A tryptophan on an exposed loop marks the binding site on this target, an integron gene cassette protein from Alcanivorax. Beside it lie a hydrophobic patch of strand and two helices rich in charged residues. The design facing them is an 85-residue helical minibinder.

Target sequence: MDVIAALIELKPNSDNEVHDWKAFIENHKEQALESLRAEGVCVESWFSLALEGKDYLLCYMRADSIKQSQHVMADSSNPVDTRHRQFKENAWVWGGQVKTELLVDLATETDEQKSRR

Starting binder: SLKEKLKKALEEAKKNIGNITPEMLQEIRDAVKELFDENDVNIQLALNVGLFRDALQELKEKGTVDEKKVERHIEQGEKILKKLQ

Co-folded model of the target and the binder:
Amino acid sequence: MDVIAALIELKPNSDNEVHDWKAFIENHKEQALESLRAEGVCVESWFSLALEGKDYLLCYMRADSIKQSQHVMADSSNPVDTRHRQFKENAWVWGGQVKTELLVDLATETDEQKSRR
Amino acid sequence: SLKEKLKKALEEAKKNIGNITPEMLQEIRDAVKELFDENDVNIQLALNVGLFRDALQELKEKGTVDEKKVERHIEQGEKILKKLQ
């Protein structure tokens, strides 16, 4: 199981683009979940935050292999994934990914959690 | 080096922006993908792979590609390269 937290600076005045993207994902939730299954991603959470007058997106992911998941997404030609990439290009400051390091990863596990399909 | 390979591929496409070929876009995509594989996870590198894949698909399907869009993708790749040094 791989885990990453990616913190990426947003362009100024990106609030509307972020809100539109959030609405898009919520309206296409089943397609987004199917994409995550194809990627081998079991958790993908996105946060917005502001720090010292700048806006960021934080992506937290748990997957079998993050690098493989990114290859699957990069090779995807479906319209939802293509549009998703275009949103990210428009909203992100390029070169603006902040380096992070996983220090501790704790997950509680029960028989119910292990039986997840 | 993988950084030099990508730099050369980006320069070739930039010089030929009026005559972008599928082979040029494929070369860039492959070089970015190799660079992504050889570094700590960088989601912007992975995104750059996908954006060149989208441009390649557009060129194959329509016979043309938005040159200003390709120039942006090239500049984005150049910004990532600079950060990785």

Nothing here was measured: the structures and all effects on binding are a model's predictions. Each step mutates the binder and is compared with the incumbent, the best design so far.

## Step 1: Positions 36 and 46

What follows from F to L at position 36 and A to P at position 46? Binder F36 rests against target K67, Q70 and H71, and A46 against target Q70.

The pair is expected to hurt. L36 only grazes K67 and Q70, while P46 contacts target Q97 instead of Q70. Leucine covers less surface than the ring, and proline may disturb the start of helix 3, so either could be responsible.

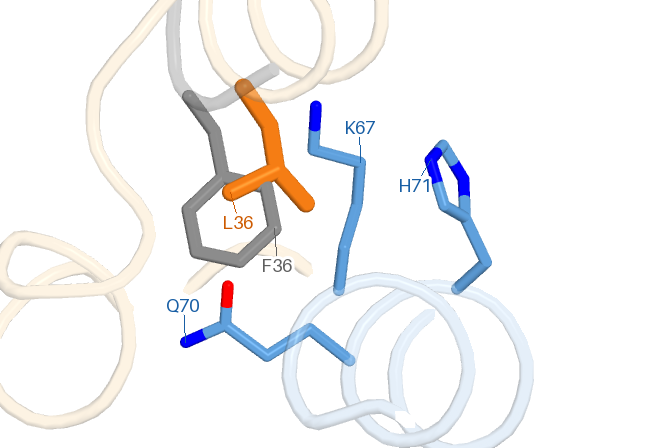
F to L at position 36 near target K67, Q70 and H71, with the old side chain gray, the new one orange and target residues blue. These views use one predicted model apiece and draw its polar contacts as dashes; the text goes by what most predictions agree on, which may be fewer bonds.

## Step 2: Positions 36 and 76

How does the design fare with F to A at position 36 and Q to V at position 76? F36 covers target K67, Q70 and H71. Q76 hydrogen-bonds to target E89 and leans on the loop tryptophan, W94.

This is computed to be unfavorable. A36 makes no lasting contact, and V76 keeps W94 but loses E89. Both mutations remove interactions, and their costs cannot be separated.

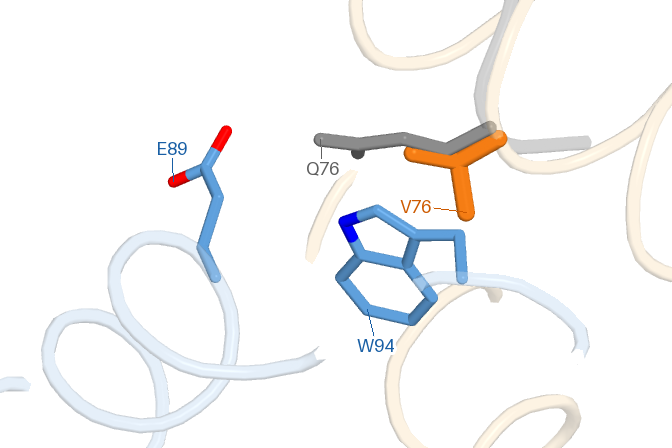
Q to V at position 76, with target E89 and W94.

## Step 3: Positions 39 and 41

What about N to D at position 39 and V to T at position 41, both in a binder loop? N39 makes a backbone hydrogen bond with target K67, and V41 sits against target I4, I66 and K67.

The prediction hardly moves, and the incumbent stays. D39 takes over the salt bridge to target K99 from binder D40, while T41 trades its packing for a backbone hydrogen bond with target Q97. Gains and losses may cancel.

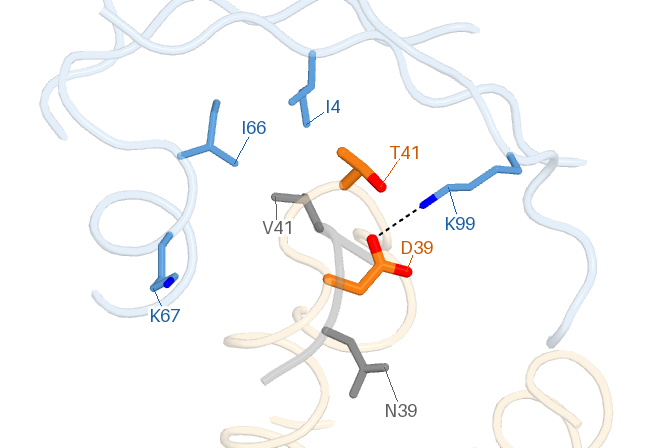
N to D at position 39 and V to T at position 41, with target I4, I66, K67 and K99.

## Step 4: Position 73

What does H to R at position 73 do? The histidine, on helix 4, hydrogen-bonds to target E89.

The mutation is expected to help and is carried forward. R73 lies against E89 and forms a salt bridge with it. Histidine is mostly uncharged at neutral pH, so arginine's positive charge probably suits the carboxylate better. Being the only mutation, it earns the credit.

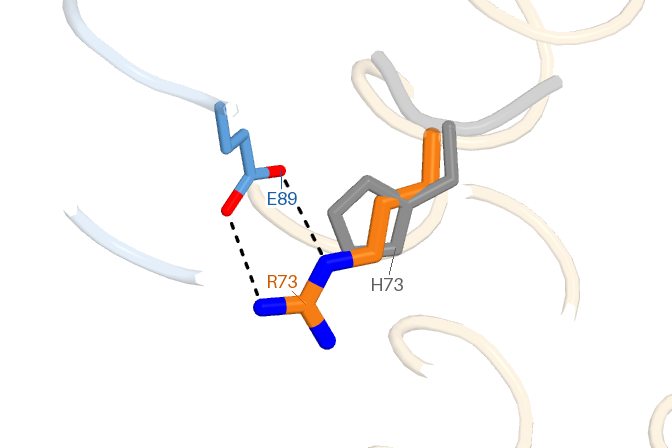
H to R at position 73, with target E89.

## Step 5: Positions 37 and 40

What is the effect of D to E at position 37 and D to H at position 40? D37 hydrogen-bonds to target H71 and, through the backbone, K67. D40 forms a salt bridge with target K99.

The result is computed to be unfavorable. E37 keeps the H71 bond but loses the backbone bond, and H40 lies on target I66 and K67 with no salt bridge. Binder N39 and V41 also lose contacts, suggesting an unsettled loop.

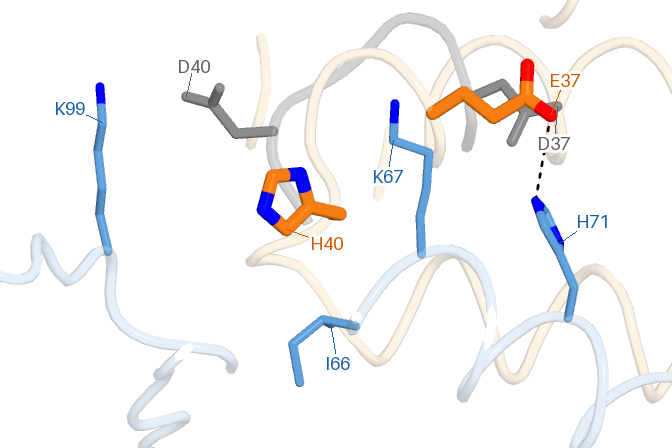
D to E at position 37 and D to H at position 40, with target I66, K67, H71 and K99.

## Step 6: Positions 41 and 49

How do V to A at position 41 and V to P at position 49 play out? V41 touches target I4, I66 and K67, and V49 touches target A74.

Together they are expected to hurt. A41 loses K67, P49 adds target Q70, and the binder shifts, breaking two backbone hydrogen bonds with K67. Proline cannot donate the hydrogen bond a helix needs, making it a plausible but unisolated cause.

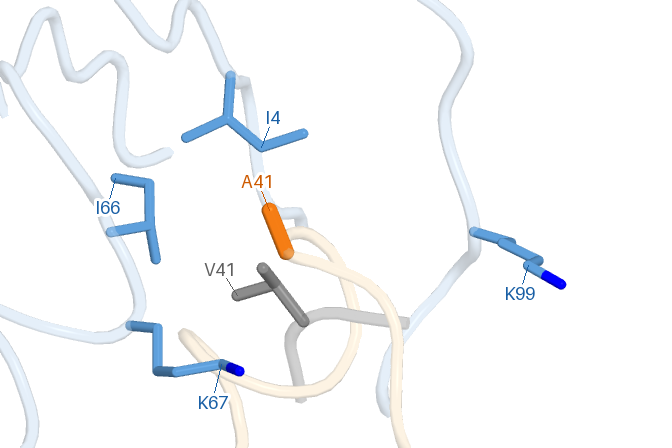
V to A at position 41, with target I4, I66, K67 and K99.

## Step 7: Position 76

What happens with Q to R at position 76? In the incumbent, this glutamine leans on target W94.

The mutation is computed to be about neutral and is not kept. R76 retains W94 and adds a salt bridge with target E89, but approaches the like-charged target K11. Repulsion may offset the gain, and binder R72 and R73 already pair with E89.

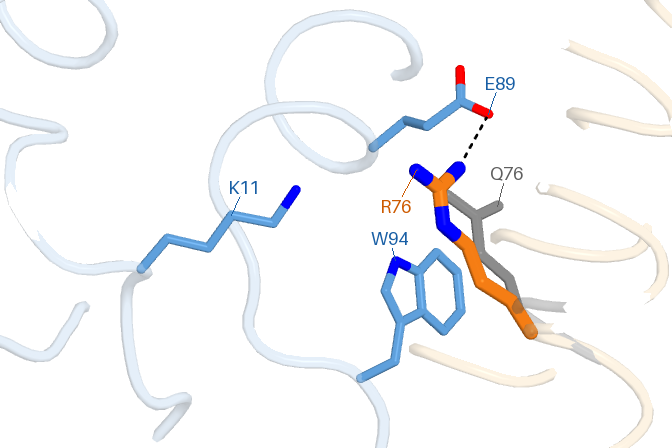
Q to R at position 76, with target K11, E89 and W94.

## Step 8: Positions 44 and 76

What comes of Q to E at position 44 and Q to Y at position 76? Q44 lies against target W92, W94 and Q97 and hydrogen-bonds to the backbone of V93, G95 and G96. Q76 touches target W94.

This pair is computed to be favorable and becomes the incumbent. E44 hydrogen-bonds to the backbone of target G95 and Q97, while Y76 rests on W94. A carboxylate may suit the loop's backbone NH groups, though the credit could belong to either mutation.

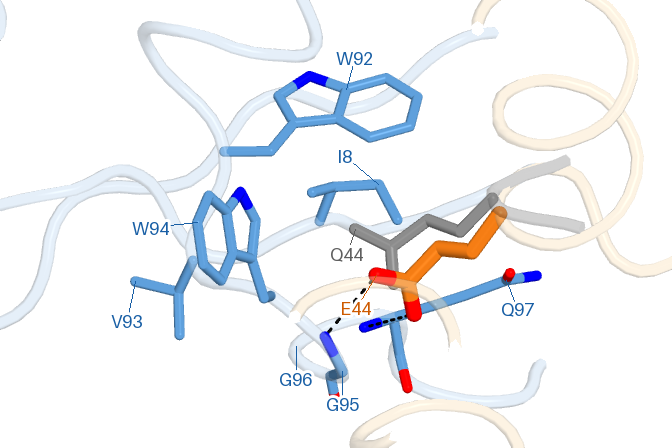
Q to E at position 44, with target I8 and the loop from W92 to Q97.

## Step 9: Positions 36 and 43

Where do F to H at position 36 and I to Q at position 43 lead? F36 covers target K67, Q70 and H71, and I43 contacts target A6, I8, W92 and Q97.

Little change is expected, so neither is adopted. H36 keeps a ring on K67 and Q70 and hydrogen-bonds to Q70 and H71, while Q43 touches only Q97. The new bonds may compensate for leaving the hydrophobic patch.

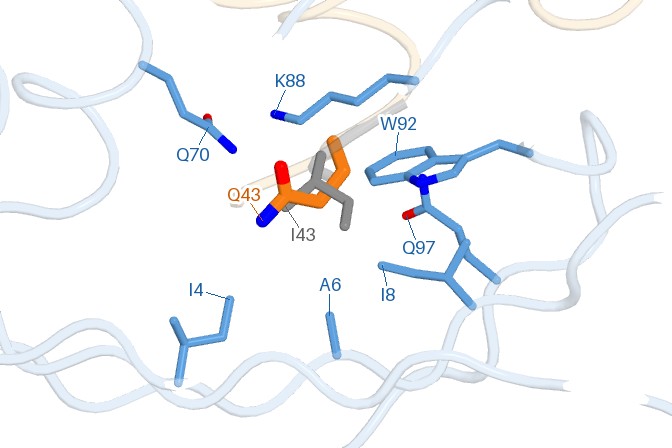
I to Q at position 43, with target residues including A6, I8, W92 and Q97.

## Step 10: Positions 50 and 76

What results from G to I at position 50 and Y to R at position 76? G50 just brushes target A74 and R85, and Y76 rests on target W94.

The combination is expected to hurt badly. The model cannot place the binder with confidence, so there are no contacts to read. Since R76 was tolerated in step 7, crowding by the branched isoleucine is the likelier explanation.

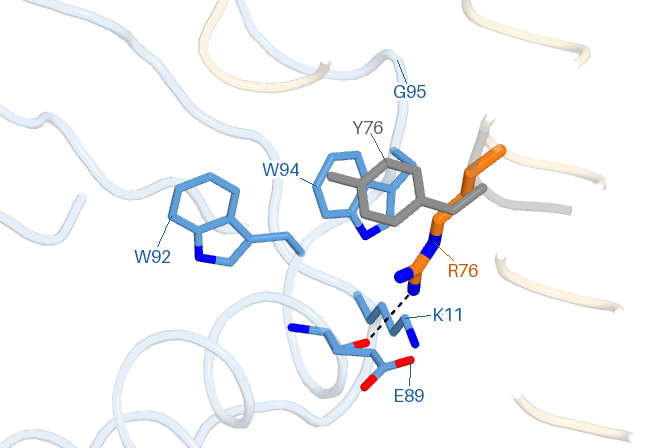
Y to R at position 76, with target K11, E89, W92, W94 and G95.

## Step 11: Positions 37 and 76

And if D to A at position 37 accompanies Y to R at position 76? D37 bonds to target K67 and H71, and Y76 touches target W94.

The outcome is computed to be unfavorable. A37 keeps the backbone bond with K67 but cannot bond to H71. R76 again touches W94 and pairs with target E89 near K11. Losing the H71 bond or the tyrosine ring could account for the decline.

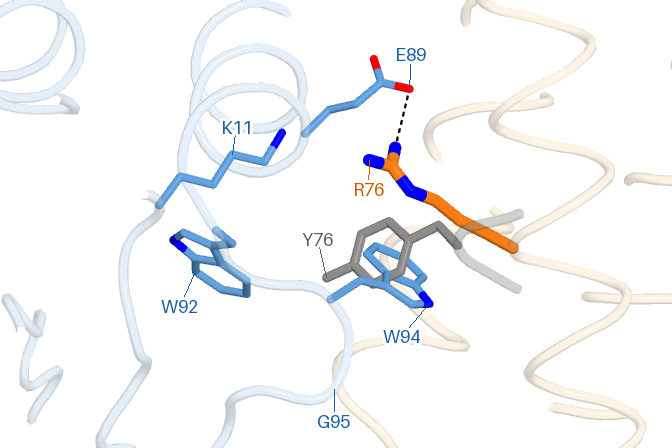
Y to R at position 76, with target K11, E89, W92, W94 and G95.

## Step 12: Positions 39 and 73

How does the binder respond to N to W at position 39 and R to H at position 73? N39 makes a backbone bond with target K67, and R73 a salt bridge with target E89.

A strongly unfavorable effect is computed. W39 scarcely reaches K67, binder F36 loses its hold there, and H73 offers E89 only a hydrogen bond. Undoing step 4 probably explains part of the loss, and the bulky tryptophan may add to it.

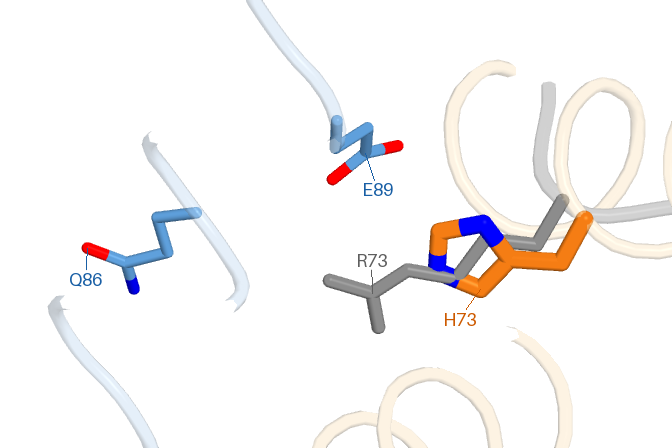
R to H at position 73, with target Q86 and E89.

## Step 13: Positions 47 and 76

What do L to A at position 47 and Y to Q at position 76 bring? L47 presses on target R85, K88 and W92, and Y76 on target W94.

These mutations are expected to help, and both enter the incumbent. A47 touches W94, as does Q76, which also hydrogen-bonds to the backbone of target E89. Binder E44 gains contact with W94 too. A smaller residue at 47 may let the helix settle closer, though neither mutation is tested alone.

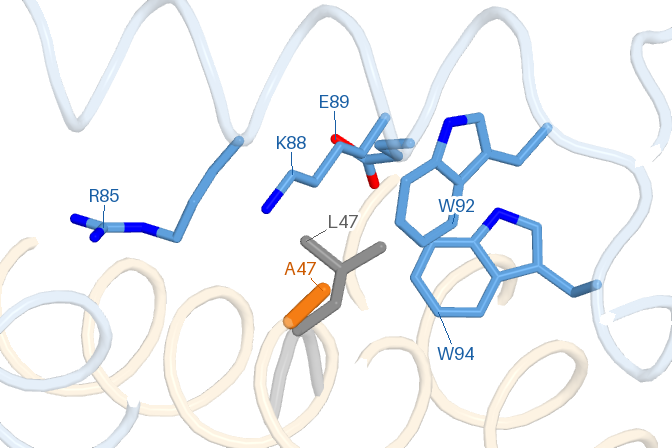
L to A at position 47, with target R85, K88, E89, W92 and W94.

## Step 14: Positions 42 and 46

What changes with N to R at position 42 and A to L at position 46? N42 skims target Q97, and A46 touches target Q70.

The computed effect is negligible, and the incumbent stands. R42 stays at the fringe, while L46 extends to target M73 and A74. Binder N39 loses its bond with target K67, perhaps cancelling the extra packing.

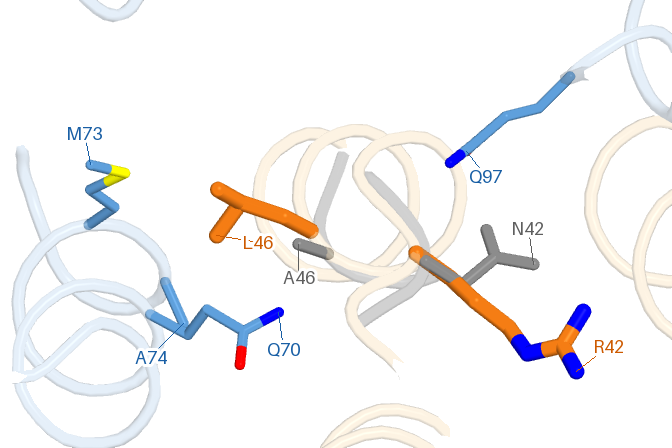
N to R at position 42 and A to L at position 46, with target Q70, M73, A74 and Q97.

## Step 15: Positions 44 and 46

What follows E to Q at position 44 and A to K at position 46? E44 now touches target W92 and W94 and bonds to the backbone of G95, G96 and Q97. A46 touches target Q70.

This is expected to hurt severely. Q44 keeps only a contact with Q97, while K46 lies against target Q70 and M73 and forms a salt bridge with target E39. The lost loop bonds are a likely cause, but glutamine bonded to that loop in the starting design, so the lysine may share the blame.

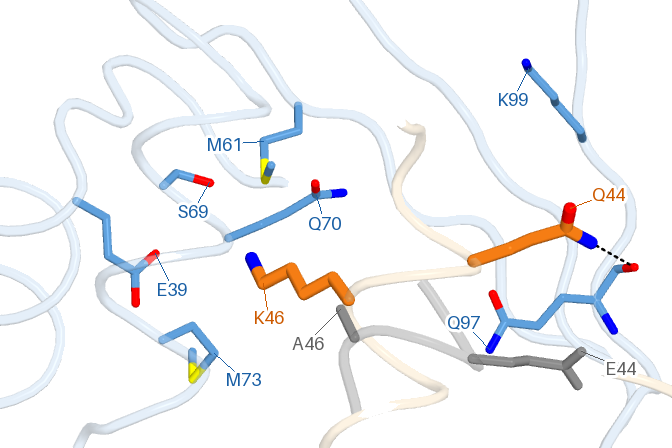
E to Q at position 44 and A to K at position 46, with target residues including E39, Q70, M73 and Q97.

## Step 16: Positions 37 and 50

How do D to Y at position 37 and G to Q at position 50 fare? D37 bonds to target K67 and H71, and G50 lies near target A74 and R85.

The pair is computed to be unfavorable. Y37 keeps K67 but loses H71. Q50 reaches target Q70, M73 and R85, yet binder R29, F36 and V49 each lose a contact. A side chain at 50 may prop the helices apart.

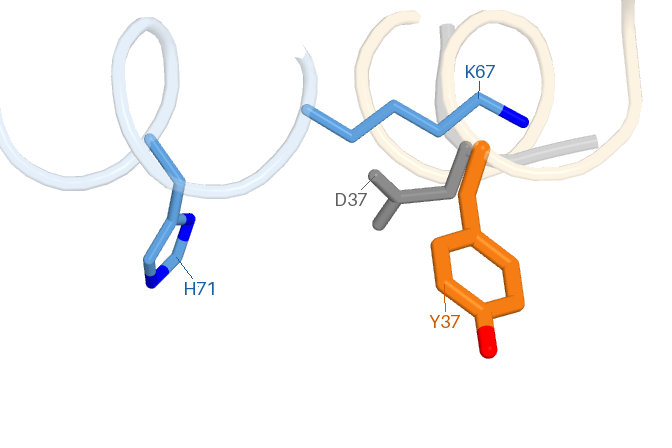
D to Y at position 37, with target K67 and H71.

## Step 17: Position 28

What does I to V at position 28 do? This helix 2 residue has no persistent contact with the target.

No real effect is expected, and the mutation is not kept. V28 is likewise out of contact, and the binder appears to tolerate losing one carbon here.

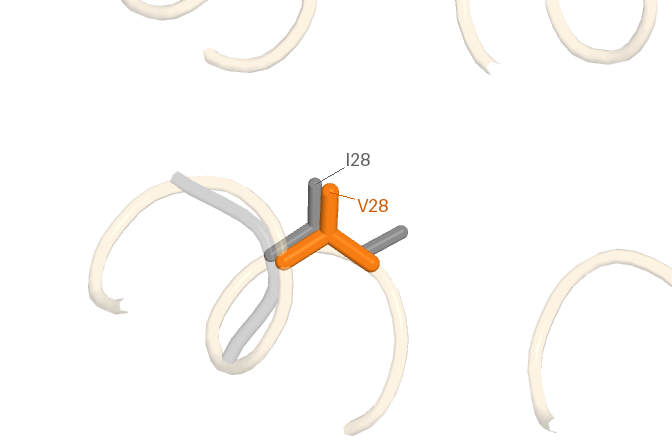
I to V at position 28, with no target residue close enough to draw.

## What the target wants

The best design comes from step 13. It differs from the start by Q to E at position 44, L to A at position 47 and H to R at position 73. Its interface is modelled with confidence, and its predicted binding is far better than the starting design's.

Final binder: SLKEKLKKALEEAKKNIGNITPEMLQEIRDAVKELFDENDVNIELAANVGLFRDALQELKEKGTVDEKKVERRIEQGEKILKKLQ

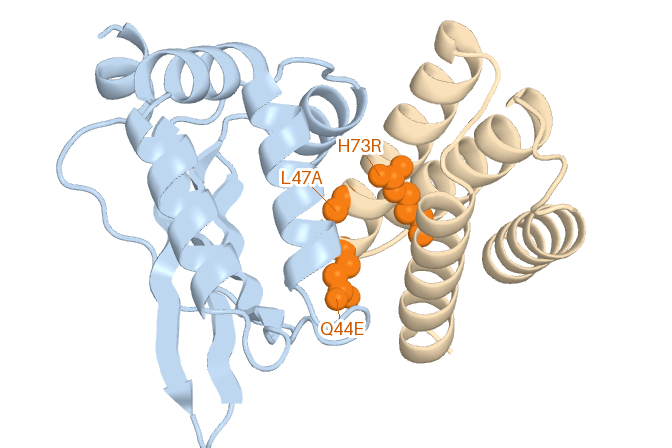
The final complex, with the target pale blue, the binder pale orange and side chains that differ from the start as orange spheres.

The predictions favor a positive charge at binder position 73, facing target E89, the one gain isolated by a single mutation. Around target W94, they favor glutamate at 44 to bond with the loop backbone, with alanine at 47 and glutamine at 76, although these gains all came from paired mutations. Binder L51 and I80 also rest on W94 but were never varied.

Along the target helix bearing K67, Q70 and H71, the predictions favor a ring at binder position 36, aspartate at 37 and glycine at 50, with an acidic loop residue near target K99. Binder positions 41 and 43 supply hydrophobic packing, yet polar replacements were tolerated in the pairs tried.

The choices to avoid, each judged alongside a second mutation, are proline in helix 3, bulk at 39 or 50, and lysine at 46. A new salt bridge or extra packing does not by itself ensure better predicted binding, especially when existing contacts are lost.